# Swapping residues in an antibody against acyl carrier protein

A loop glutamate, ringed by antibody hydrogen bonds, is the most distinctive residue of this site on a bacterial acyl carrier protein. The binder is an antibody Fv, numbered sequentially along each chain. Every structure and binding outcome here is computed, not measured.

Target: MQEKLLDIINSIKRNKFEDQFLELKPEQQLREDLNFDSFDLAELTVKIEEEFGVDIFEDGLVNSVHEIYAKL

Starting antibody: VH: QVQLVQSGAEVKKPGASVKVSCKASGYLLKSYTIHWVRQAPGQGLEWIGKIKSSDSETHFNQKFEDRATLTVDRSTSTVYMELSSLRSEDTAVYYCAKERMLTLPYWGQGTTVTVSS VL: DIQMTQSPSSLSASVGDRVTITCRTSGNINGVLAWYQQKPGKAPKLLIYNAVVLQDAVPSRFSGSGSGTDYTLTISSLQPEDFATYYCQHIDRYSLTFGGGTKVEIK

Computed backbone of the complex, before any changes:
């Protein structure tokens, strides 16, 4: 679960030629800490849906790693 | 890949109720949220409310909160919208739409409800 | 709750024109905004989500921009099939709001 989410996030970082993470911390914010823009968030959501079968935004906007975990 | 098929047109008198069905097929997820949106002739889009299939949690536009009821039959993947105490201004096309990623990419074909004396 | 003010309410344009439609919100919506196209007798069709992301199969002449409370839909070179009514939309956990619509007519 956490390893698969890390892989998804790092795939987005690789496509942007940005540094990858060794681990994710629950408090990390998607925009401010992961540097995700609206395009990245759309890609993230699609990849999470494919991997986990969940639309993480069904209950509203999520902004942090722990909020993603709470939906998985 | 998701299709929403709605029940047929309705003609009602003021004071009556109408119940419109919306059957979802081709769904990929265990939980899905269906919105209801209406459009009076020559007017814009007006949100009525939504229902989450997994727990039947509902939220409504305050304008409709006292008259609208949303229900879901999970075994048939069918959502129902009931609007009571109909008035002539409720004459509209009623749409169901399935939410995905904070937007509505999938829409039913619409159901015309006509309220007249 | 968030109010959506869409402008203009209508406009006339020629094929090939650059068309700009704006949506202003009563509070910051953090880019949670979609644009729809609707033709008479049809359900709305999603064009853009997350303010800037094109939905699949939408022509690249459509683009979205903006942040905070001010958002824009642009059609870079208007085509005959683009004459329609356009709506912006915001959604959160509790509610969904549409803008009032912009009717794009042929000049």
């Amino acid at each position: 679960m956490q390893e698969k989410l890390l892989d998804i996030i790092n795939s987005i970082k690789r496509n942007k030629f940005e540094d990858q993470f060794l681990e994710l911390k629950p408090e990390q914010q998607l925009r401010e800490d992961l540097n995700f823009d609206s395009f990245d968030l759309a890609e993230l959501t699609v990849k999470i849906e494919e991997e986990f079968g969940v639309d993480i935004f069904e209950d509203g906007l999520v902004n942090s790693v722990h909020e993603i975990y709470a939906k998985l | 890949q998701v299709q929403l098929v709605q029940s047929g047109a309705e003609v009602k008198k003021p004071g009556a109720s109408v119940k419109v069905s919306c059957k979802a097929s081709g769904y990929l997820l265990k939980s899905y949220t269906i919105h209801w949106v209406r459009q009076a002739p020559g007017q814009g889009l007006e949100w009525i409310g939504k229902i989450k299939s997994s727990d039947s949690e509902t939220h409504f536009n305050q304008k409709f909160e006292d008259r609208a009821t949303l229900t879901v039959d999970r075994s048939t993947s069918t959502v129902y919208m009931e609007l009571s105490s109909l008035r002539s201004e409720d004459t509209a096309v009623y749409y169901c739409a399935k939410e995905r990623m904070l937007t509505l990419p999938y829409w039913g074909q619409g159901t015309t409800v006509t309220v007249s004396s | 709750d968030i109010q959506m003010t869409q402008s203009p309410s209508s406009l006339s344009a020629s094929v090939g024109d650059r068309v700009t439609i704006t949506c202003r919100t009563s509070g910051n919506i953090n880019g949670v905004l979609a644009w729809y196209q609707q033709k008479p007798g049809k359900a709305p069709k999603l064009l853009i989500y997350n303010a800037v992301v094109l939905q699949d199969a939408v022509p690249s002449r459509f683009s979205g921009s903006g942040s905070g409370t001010d958002y824009t839909l642009t059609i870079s070179s208007l085509q005959p099939e683009d004459f329609a009514t356009y709506y912006c939309q915001h959604i959160d956990r509790y509610s969904l709001t549409f803008g009032g619509g912009t009717k794009v007519e042929i000049k």

That glutamate is Glu58, in a target loop running from Gly53 to Leu61. Beside it, a helical face presents Ser38, Phe39, Ala42, Thr45, Val46 and Glu49, with the target's Arg31 nearby. Each mutant is built on the best design so far, the baseline, and compared with it.

## Heavy-chain p.Ser31Asp and p.Leu102Tyr

If p.Ser31Asp and p.Leu102Tyr are introduced, the prediction is a large impairment. In the baseline, Ser31 hydrogen-bonds to target Glu58 and Leu102 rests on target Phe57 and Gly60; the mutant finds no reliable pose. Aspartate may repel Glu58, and tyrosine may crowd the loop.

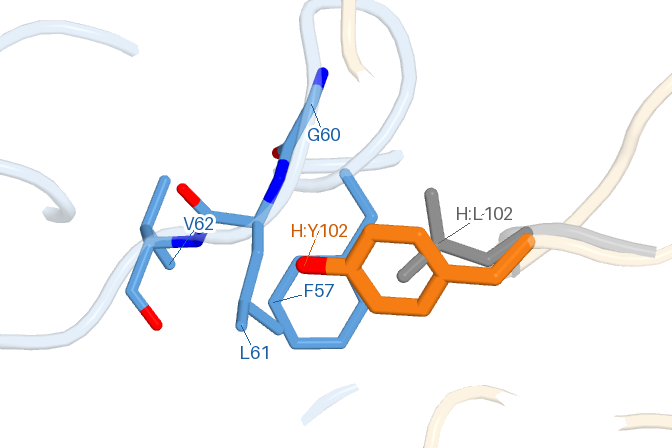
Heavy-chain p.Leu102Tyr overlaid on the baseline pose, with the old side chain gray, the new one orange and target Phe57, Gly60 and Leu61 blue. Dashes in these pictures mark polar contacts in a single prediction; the text goes by what most predictions agree on, which may be fewer bonds.

## Heavy-chain p.Leu29Pro and p.Lys52Asn

With p.Leu29Pro and p.Lys52Asn, predicted target engagement falls sharply, and no convincing complex forms. Leu29 normally lies against target Glu49, Gly53 and Asp55, while Lys52 touches Glu58 and forms a salt bridge with Asp59. Proline restricts the backbone and asparagine lacks the charge, so either could be responsible.

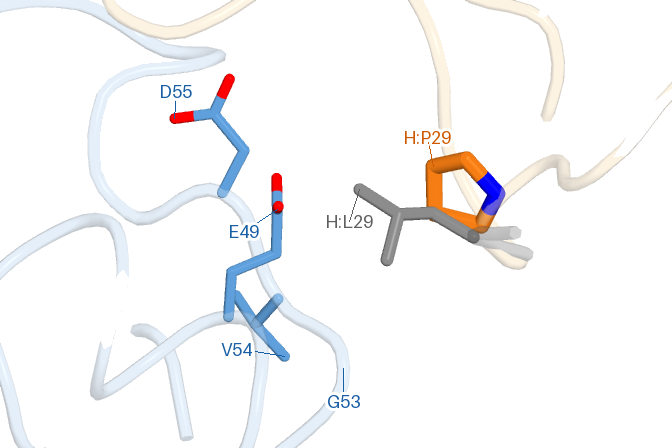
Heavy-chain p.Leu29Pro overlaid on the baseline pose, near target Glu49, Gly53 and Asp55.

## Heavy-chain p.Arg100Met and p.Met101Lys

The p.Arg100Met, p.Met101Lys mutant looks like a far worse binder in the model, which cannot place it confidently. Methionine cannot reproduce Arg100's salt bridge to target Glu49. Lysine probably suits the nonpolar surface of target Thr45 and Val46 less well than Met101 does.

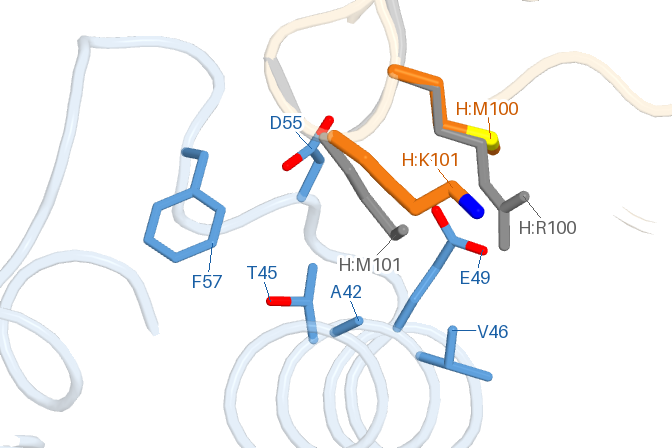
Heavy-chain p.Arg100Met and p.Met101Lys overlaid on the baseline pose, near target Thr45, Val46 and Glu49.

## Heavy-chain p.Ser31Asn and p.Leu102Gly

With p.Ser31Asn and p.Leu102Gly, affinity is estimated to be far below the baseline's, and the pose is uncertain. Glycine leaves no side chain to cover target Phe57 and Gly60. Asparagine can donate a hydrogen bond, but perhaps not with the geometry serine offers target Glu58.

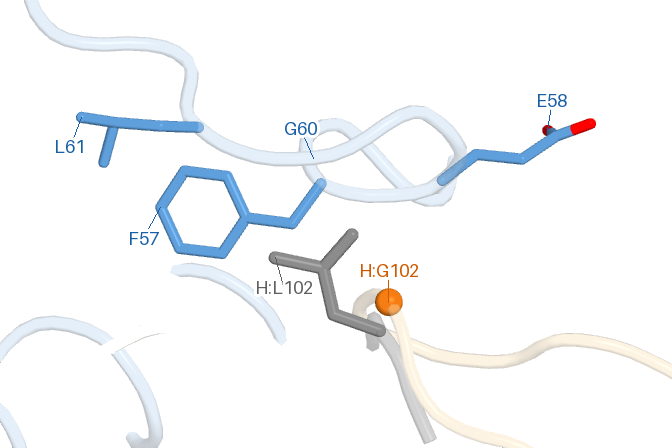
Heavy-chain p.Leu102Gly beside target Phe57, Gly60 and Leu61.

## Heavy-chain p.Ser31Arg and p.Arg100Pro

Together, p.Ser31Arg and p.Arg100Pro are a large predicted loss for binding, with no dependable pose. Arginine replaces the small hydroxyl that meets target Glu58. Proline removes the charge facing target Glu49 and may also distort CDR-H3.

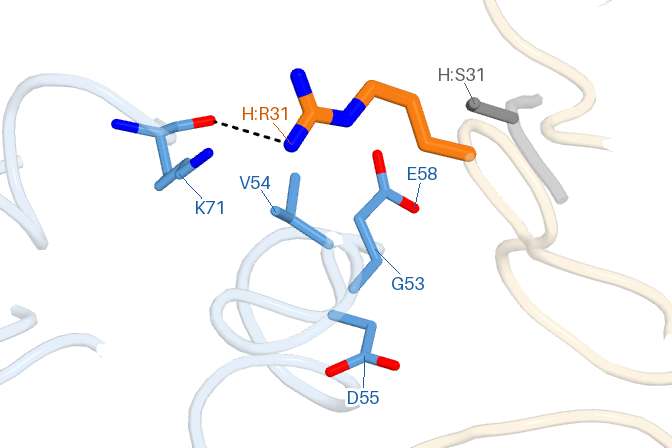
Heavy-chain p.Ser31Arg near target Asp55, Glu58 and Lys71.

## Heavy-chain p.Glu99Asn and light-chain p.Arg93Glu

If heavy-chain p.Glu99Asn and light-chain p.Arg93Glu are introduced, the computed verdict is improvement. Glu99 only grazes target Asp55, Phe57 and Glu58, whereas Asn99 hydrogen-bonds to the Glu58 backbone. Glu93 still packs against target Asp59, giving up arginine's salt bridge and hydrogen bond there but also its closeness to positive Lys71.

Relief of like-charge repulsion at either position could explain the gain, though their shares cannot be separated. Both swaps enter the baseline.

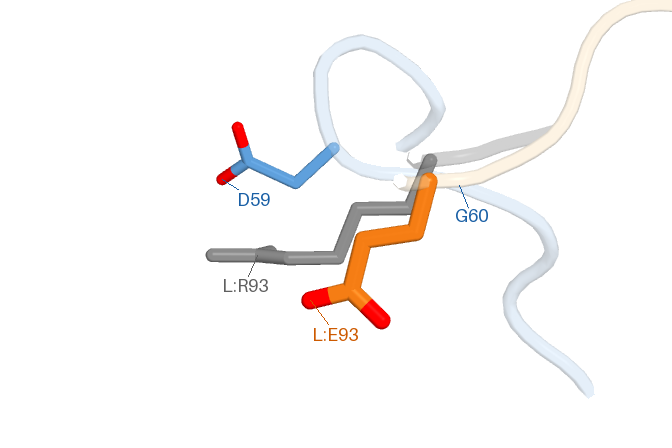
Light-chain p.Arg93Glu beside target Asp59 and Gly60.

## Heavy-chain p.Ser31Val and p.Leu102Ile

With p.Ser31Val and p.Leu102Ile, modelled engagement is greatly reduced and no clear pose emerges. Valine has no hydroxyl for target Glu58. Isoleucine is as nonpolar as leucine but branches earlier, which may spoil the fit against target Phe57, Gly60 and, in this baseline, Leu61.

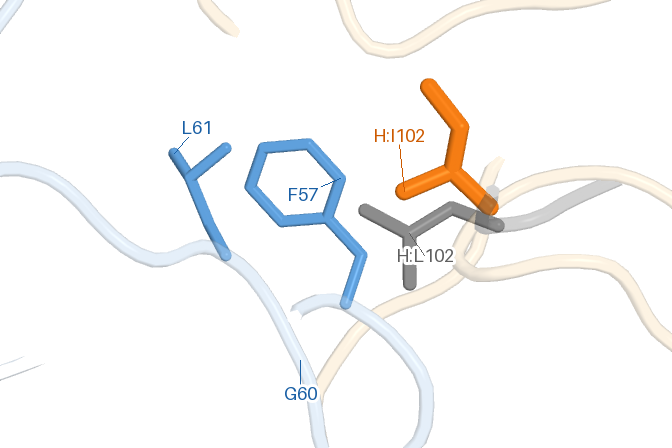
Heavy-chain p.Leu102Ile overlaid on the baseline pose, near target Phe57, Gly60 and Leu61.

## Heavy-chain p.Ser31Thr and p.Met101Leu

The p.Ser31Thr, p.Met101Leu mutant is predicted to be a worse binder. Thr31 keeps a hydroxyl yet only brushes target Glu58. Leu101 retains the Thr45 contact and the main-chain bond to Asp55, but loses Ala42. Heavy-chain Tyr32, Lys52 and Asn99 also lose their contacts with Glu58, suggesting that small changes can loosen this whole network.

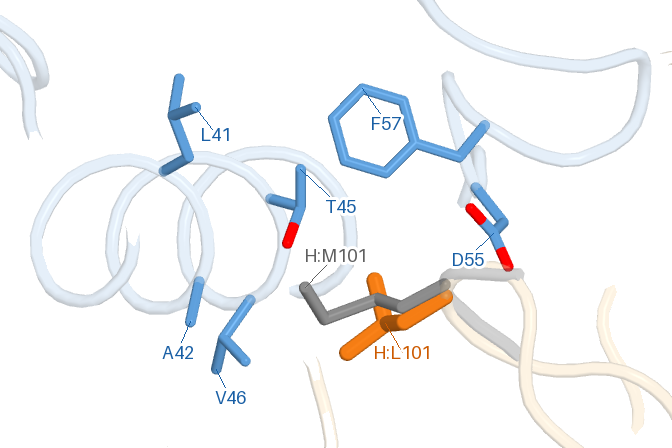
Heavy-chain p.Met101Leu near target Ala42, Thr45 and Asp55.

## Heavy-chain p.Ser31Arg and p.Thr33His

With p.Ser31Arg and p.Thr33His, estimated affinity is lower than the baseline's. Arg31 gains a salt bridge to target Glu58 and a hydrogen bond to the Lys71 backbone. His33 still touches Glu58 but hydrogen-bonds to Asp59 instead, and heavy-chain Tyr32 and Lys52 let go of Glu58. The new bonds apparently do not repay the old ones.

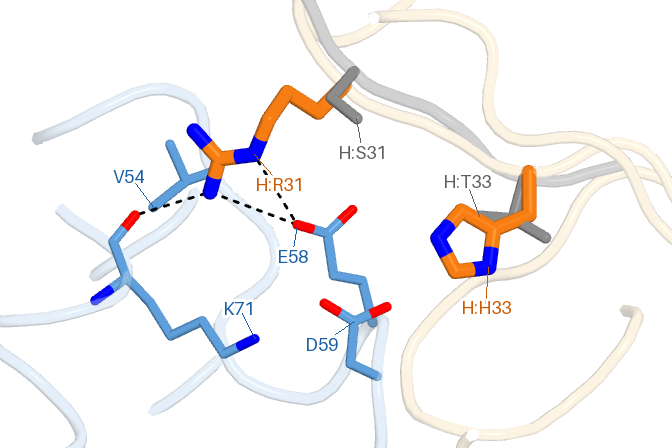
Heavy-chain p.Ser31Arg and p.Thr33His near target Glu58, Asp59 and Lys71.

## Heavy-chain p.Met101Pro and light-chain p.Glu93Met

Heavy-chain p.Met101Pro with light-chain p.Glu93Met is a severe predicted loss, leaving no trustworthy pose. Proline has no amide hydrogen, so it plausibly breaks Met101's main-chain bond to target Asp55. The effect of replacing Glu93, which rests on target Asp59, cannot be read separately.

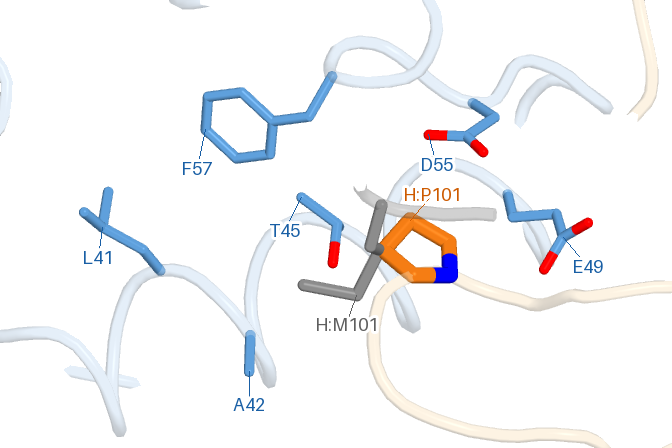
Heavy-chain p.Met101Pro near target Ala42, Thr45 and Asp55.

## Heavy-chain p.Met101Phe

If p.Met101Phe is introduced alone, the prediction is essentially no change. The ring keeps target Thr45 and trades Ala42 for Val46, Glu49 and Asp55, with the main-chain bond to Asp55 intact. Light-chain Glu93 meanwhile slips off Asp59. There seems to be room for an aromatic here but no net reward, so methionine stays.

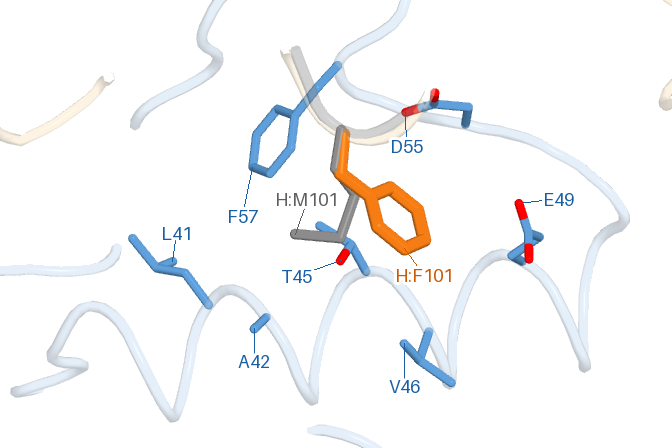
Heavy-chain p.Met101Phe near target Thr45, Val46, Glu49 and Asp55.

## Light-chain p.Val32Ile and p.Asn50Gln

With p.Val32Ile and p.Asn50Gln, predicted engagement is comparable to the baseline's. Ile32 covers target Leu61 as valine does, and Gln50 bonds to target Ser38 through its own backbone, whereas Asn50 bonds to the serine's backbone. Heavy-chain Met101 picks up Phe57 and light-chain Val53 picks up Ser38, but heavy-chain Leu102 loses Leu61. These shifts appear to cancel, and neither swap is kept.

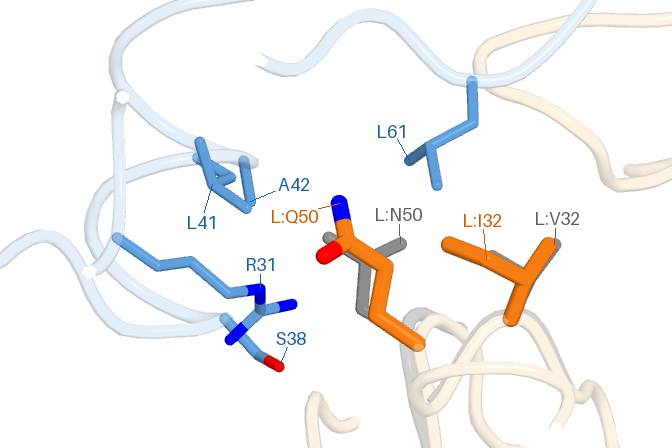
Light-chain p.Val32Ile and p.Asn50Gln near target Ser38 and Leu61.

## Heavy-chain p.Lys52Glu and p.Leu102Tyr

The p.Lys52Glu, p.Leu102Tyr mutant looks like a much worse binder in the model, with no settled pose. Glutamate puts a negative charge where lysine meets target Glu58 and Asp59, presumably turning attraction into repulsion. Tyrosine again replaces the leucine on target Phe57, and may contribute too.

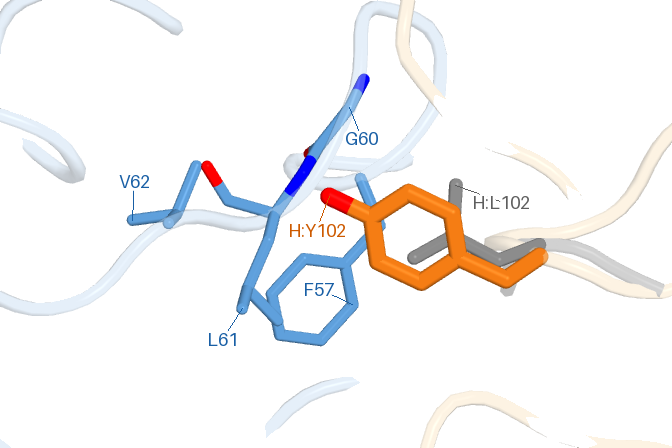
Heavy-chain p.Leu102Tyr overlaid on the baseline pose, near target Phe57, Gly60 and Leu61.

## Heavy-chain p.Thr33Val and light-chain p.Glu93Asp

With heavy-chain p.Thr33Val and light-chain p.Glu93Asp, estimated affinity is far lower. Valine has threonine's shape without its hydroxyl: it still packs on target Glu58, but the side-chain and main-chain hydrogen bonds vanish. The shorter Asp93 makes no lasting target contact. Heavy-chain Tyr32 and Lys52 lose Glu58, and Leu102 loses Leu61. The hydroxyl may organize its neighbours, although this pair cannot prove it.

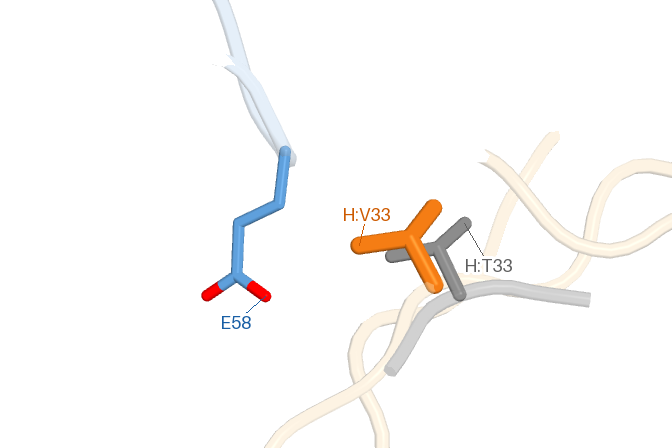
Heavy-chain p.Thr33Val beside target Glu58.

## Heavy-chain p.Tyr27Asn and p.Leu29Ser

Combining p.Tyr27Asn and p.Leu29Ser is a predicted loss for binding. Tyr27's faint touch on target Glu49 disappears. Leu29 spans target Glu49, Gly53, Val54 and Asp55, whereas serine just grazes Gly53, and heavy-chain Lys52 stops packing on Glu58. The lost nonpolar cover is the likeliest cause.

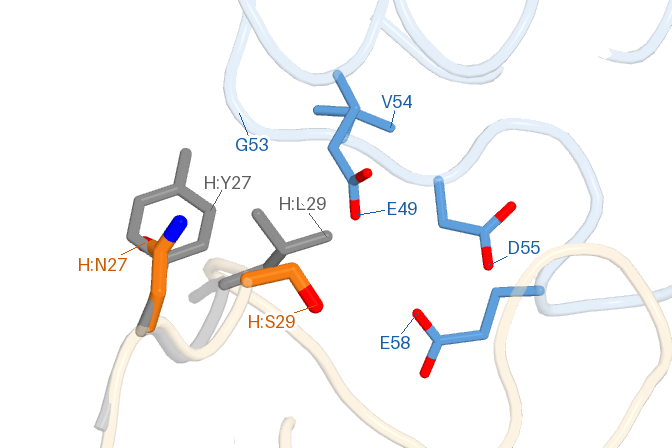
Heavy-chain p.Tyr27Asn and p.Leu29Ser near target Glu49, Gly53, Val54 and Asp55.

## Light-chain p.Gly31Glu

If p.Gly31Glu is introduced, binding is predicted to improve. Glycine makes no steady contact, while glutamate reaches out to hydrogen-bond with target Ser38. The target's nearby Arg31 may also welcome the negative charge, though no salt bridge is seen. This single swap earns the credit and joins the baseline.

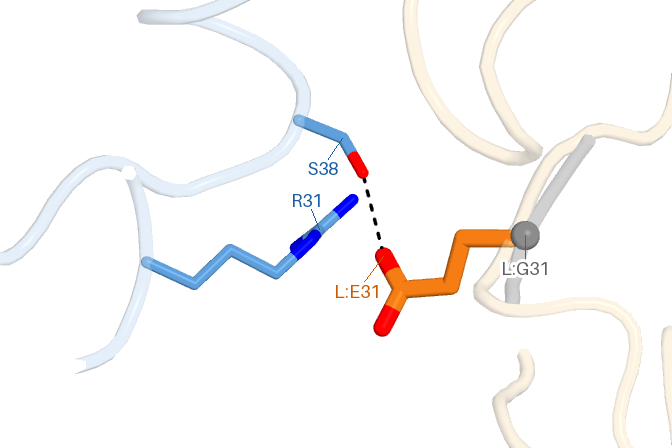
Light-chain p.Gly31Glu near target Arg31 and Ser38.

## Heavy-chain p.Thr103Ser and light-chain p.Leu96Ala

With heavy-chain p.Thr103Ser and light-chain p.Leu96Ala, computed engagement improves. Neither position holds a steady target contact before or after, and heavy-chain Asn99 actually loses its bond to the Glu58 backbone. The contacts do not explain this gain; smaller side chains might let the antibody's loops settle differently. Both swaps carry forward.

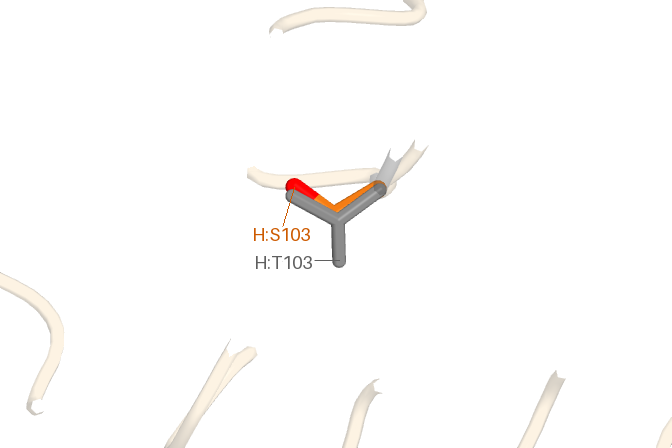
Heavy-chain p.Thr103Ser, with no target residue close enough to be drawn.

## Light-chain p.Glu31Lys and p.Glu93Val

The p.Glu31Lys, p.Glu93Val mutant is modelled as a worse binder. Lys31 gives up the hydrogen bond to target Ser38 and brings positive charge close to target Arg31, a likely source of repulsion. Val93 only skims Asp59 and Gly60 where glutamate packs on Asp59. A new contact between light-chain Val53 and Ser38 apparently cannot compensate.

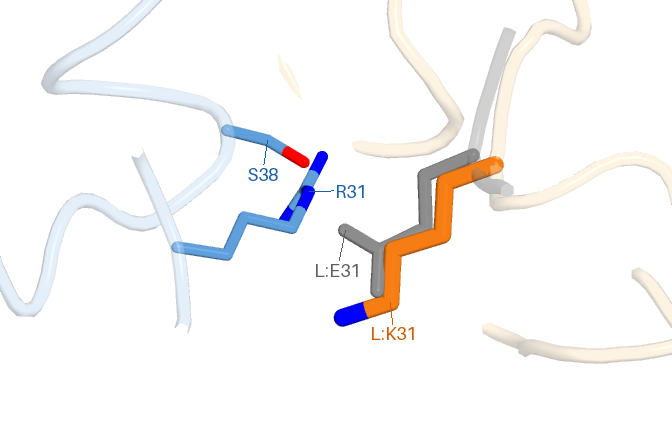
Light-chain p.Glu31Lys near target Arg31 and Ser38.

## The resulting design

The best design carries heavy-chain p.Glu99Asn and p.Thr103Ser with light-chain p.Gly31Glu, p.Arg93Glu and p.Leu96Ala. It is predicted to bind far better than the starting antibody, with a confidently modelled interface.

Final antibody: VH: QVQLVQSGAEVKKPGASVKVSCKASGYLLKSYTIHWVRQAPGQGLEWIGKIKSSDSETHFNQKFEDRATLTVDRSTSTVYMELSSLRSEDTAVYYCAKNRMLSLPYWGQGTTVTVSS VL: DIQMTQSPSSLSASVGDRVTITCRTSGNINEVLAWYQQKPGKAPKLLIYNAVVLQDAVPSRFSGSGSGTDYTLTISSLQPEDFATYYCQHIDEYSATFGGGTKVEIK

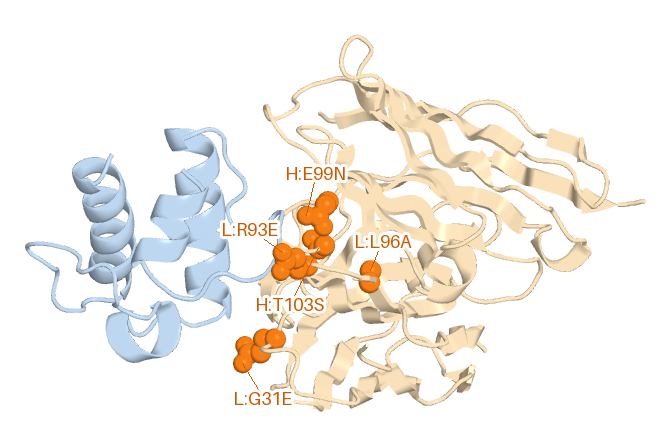
The whole final complex, with the target pale blue, the antibody pale orange and side chains that differ from the start as orange spheres.

## What this target wants

The predictions favor keeping the heavy-chain grip on target Glu58: small hydroxyls at Ser31 and Thr33, with the Tyr32 backbone between them. They also favor positive heavy-chain Lys52 and Arg100 opposite target Asp59 and Glu49. Nonpolar cover comes from heavy-chain Leu29 around target Gly53 and Leu102 on Phe57 and Gly60, while heavy-chain position 101 accepts methionine or phenylalanine, bonding to Asp55 through its backbone.

On the light chain, the predictions favor Glu31 facing target Ser38, with Asn50 bonding to the same serine. Val32 covers target Leu61, and Tyr49, Val52 and Val53 cover the Phe39 and Ala42 patch. Light-chain Glu93 and heavy-chain Asn99 are favored as a pair, as are heavy-chain Ser103 and light-chain Ala96.

The models argue against prolines in the heavy-chain contact loops, replacing heavy-chain Ser31 or Leu102, and placing like charges near target Glu58 or Arg31. Those warnings all come from paired swaps, so the blame at any single position remains an inference.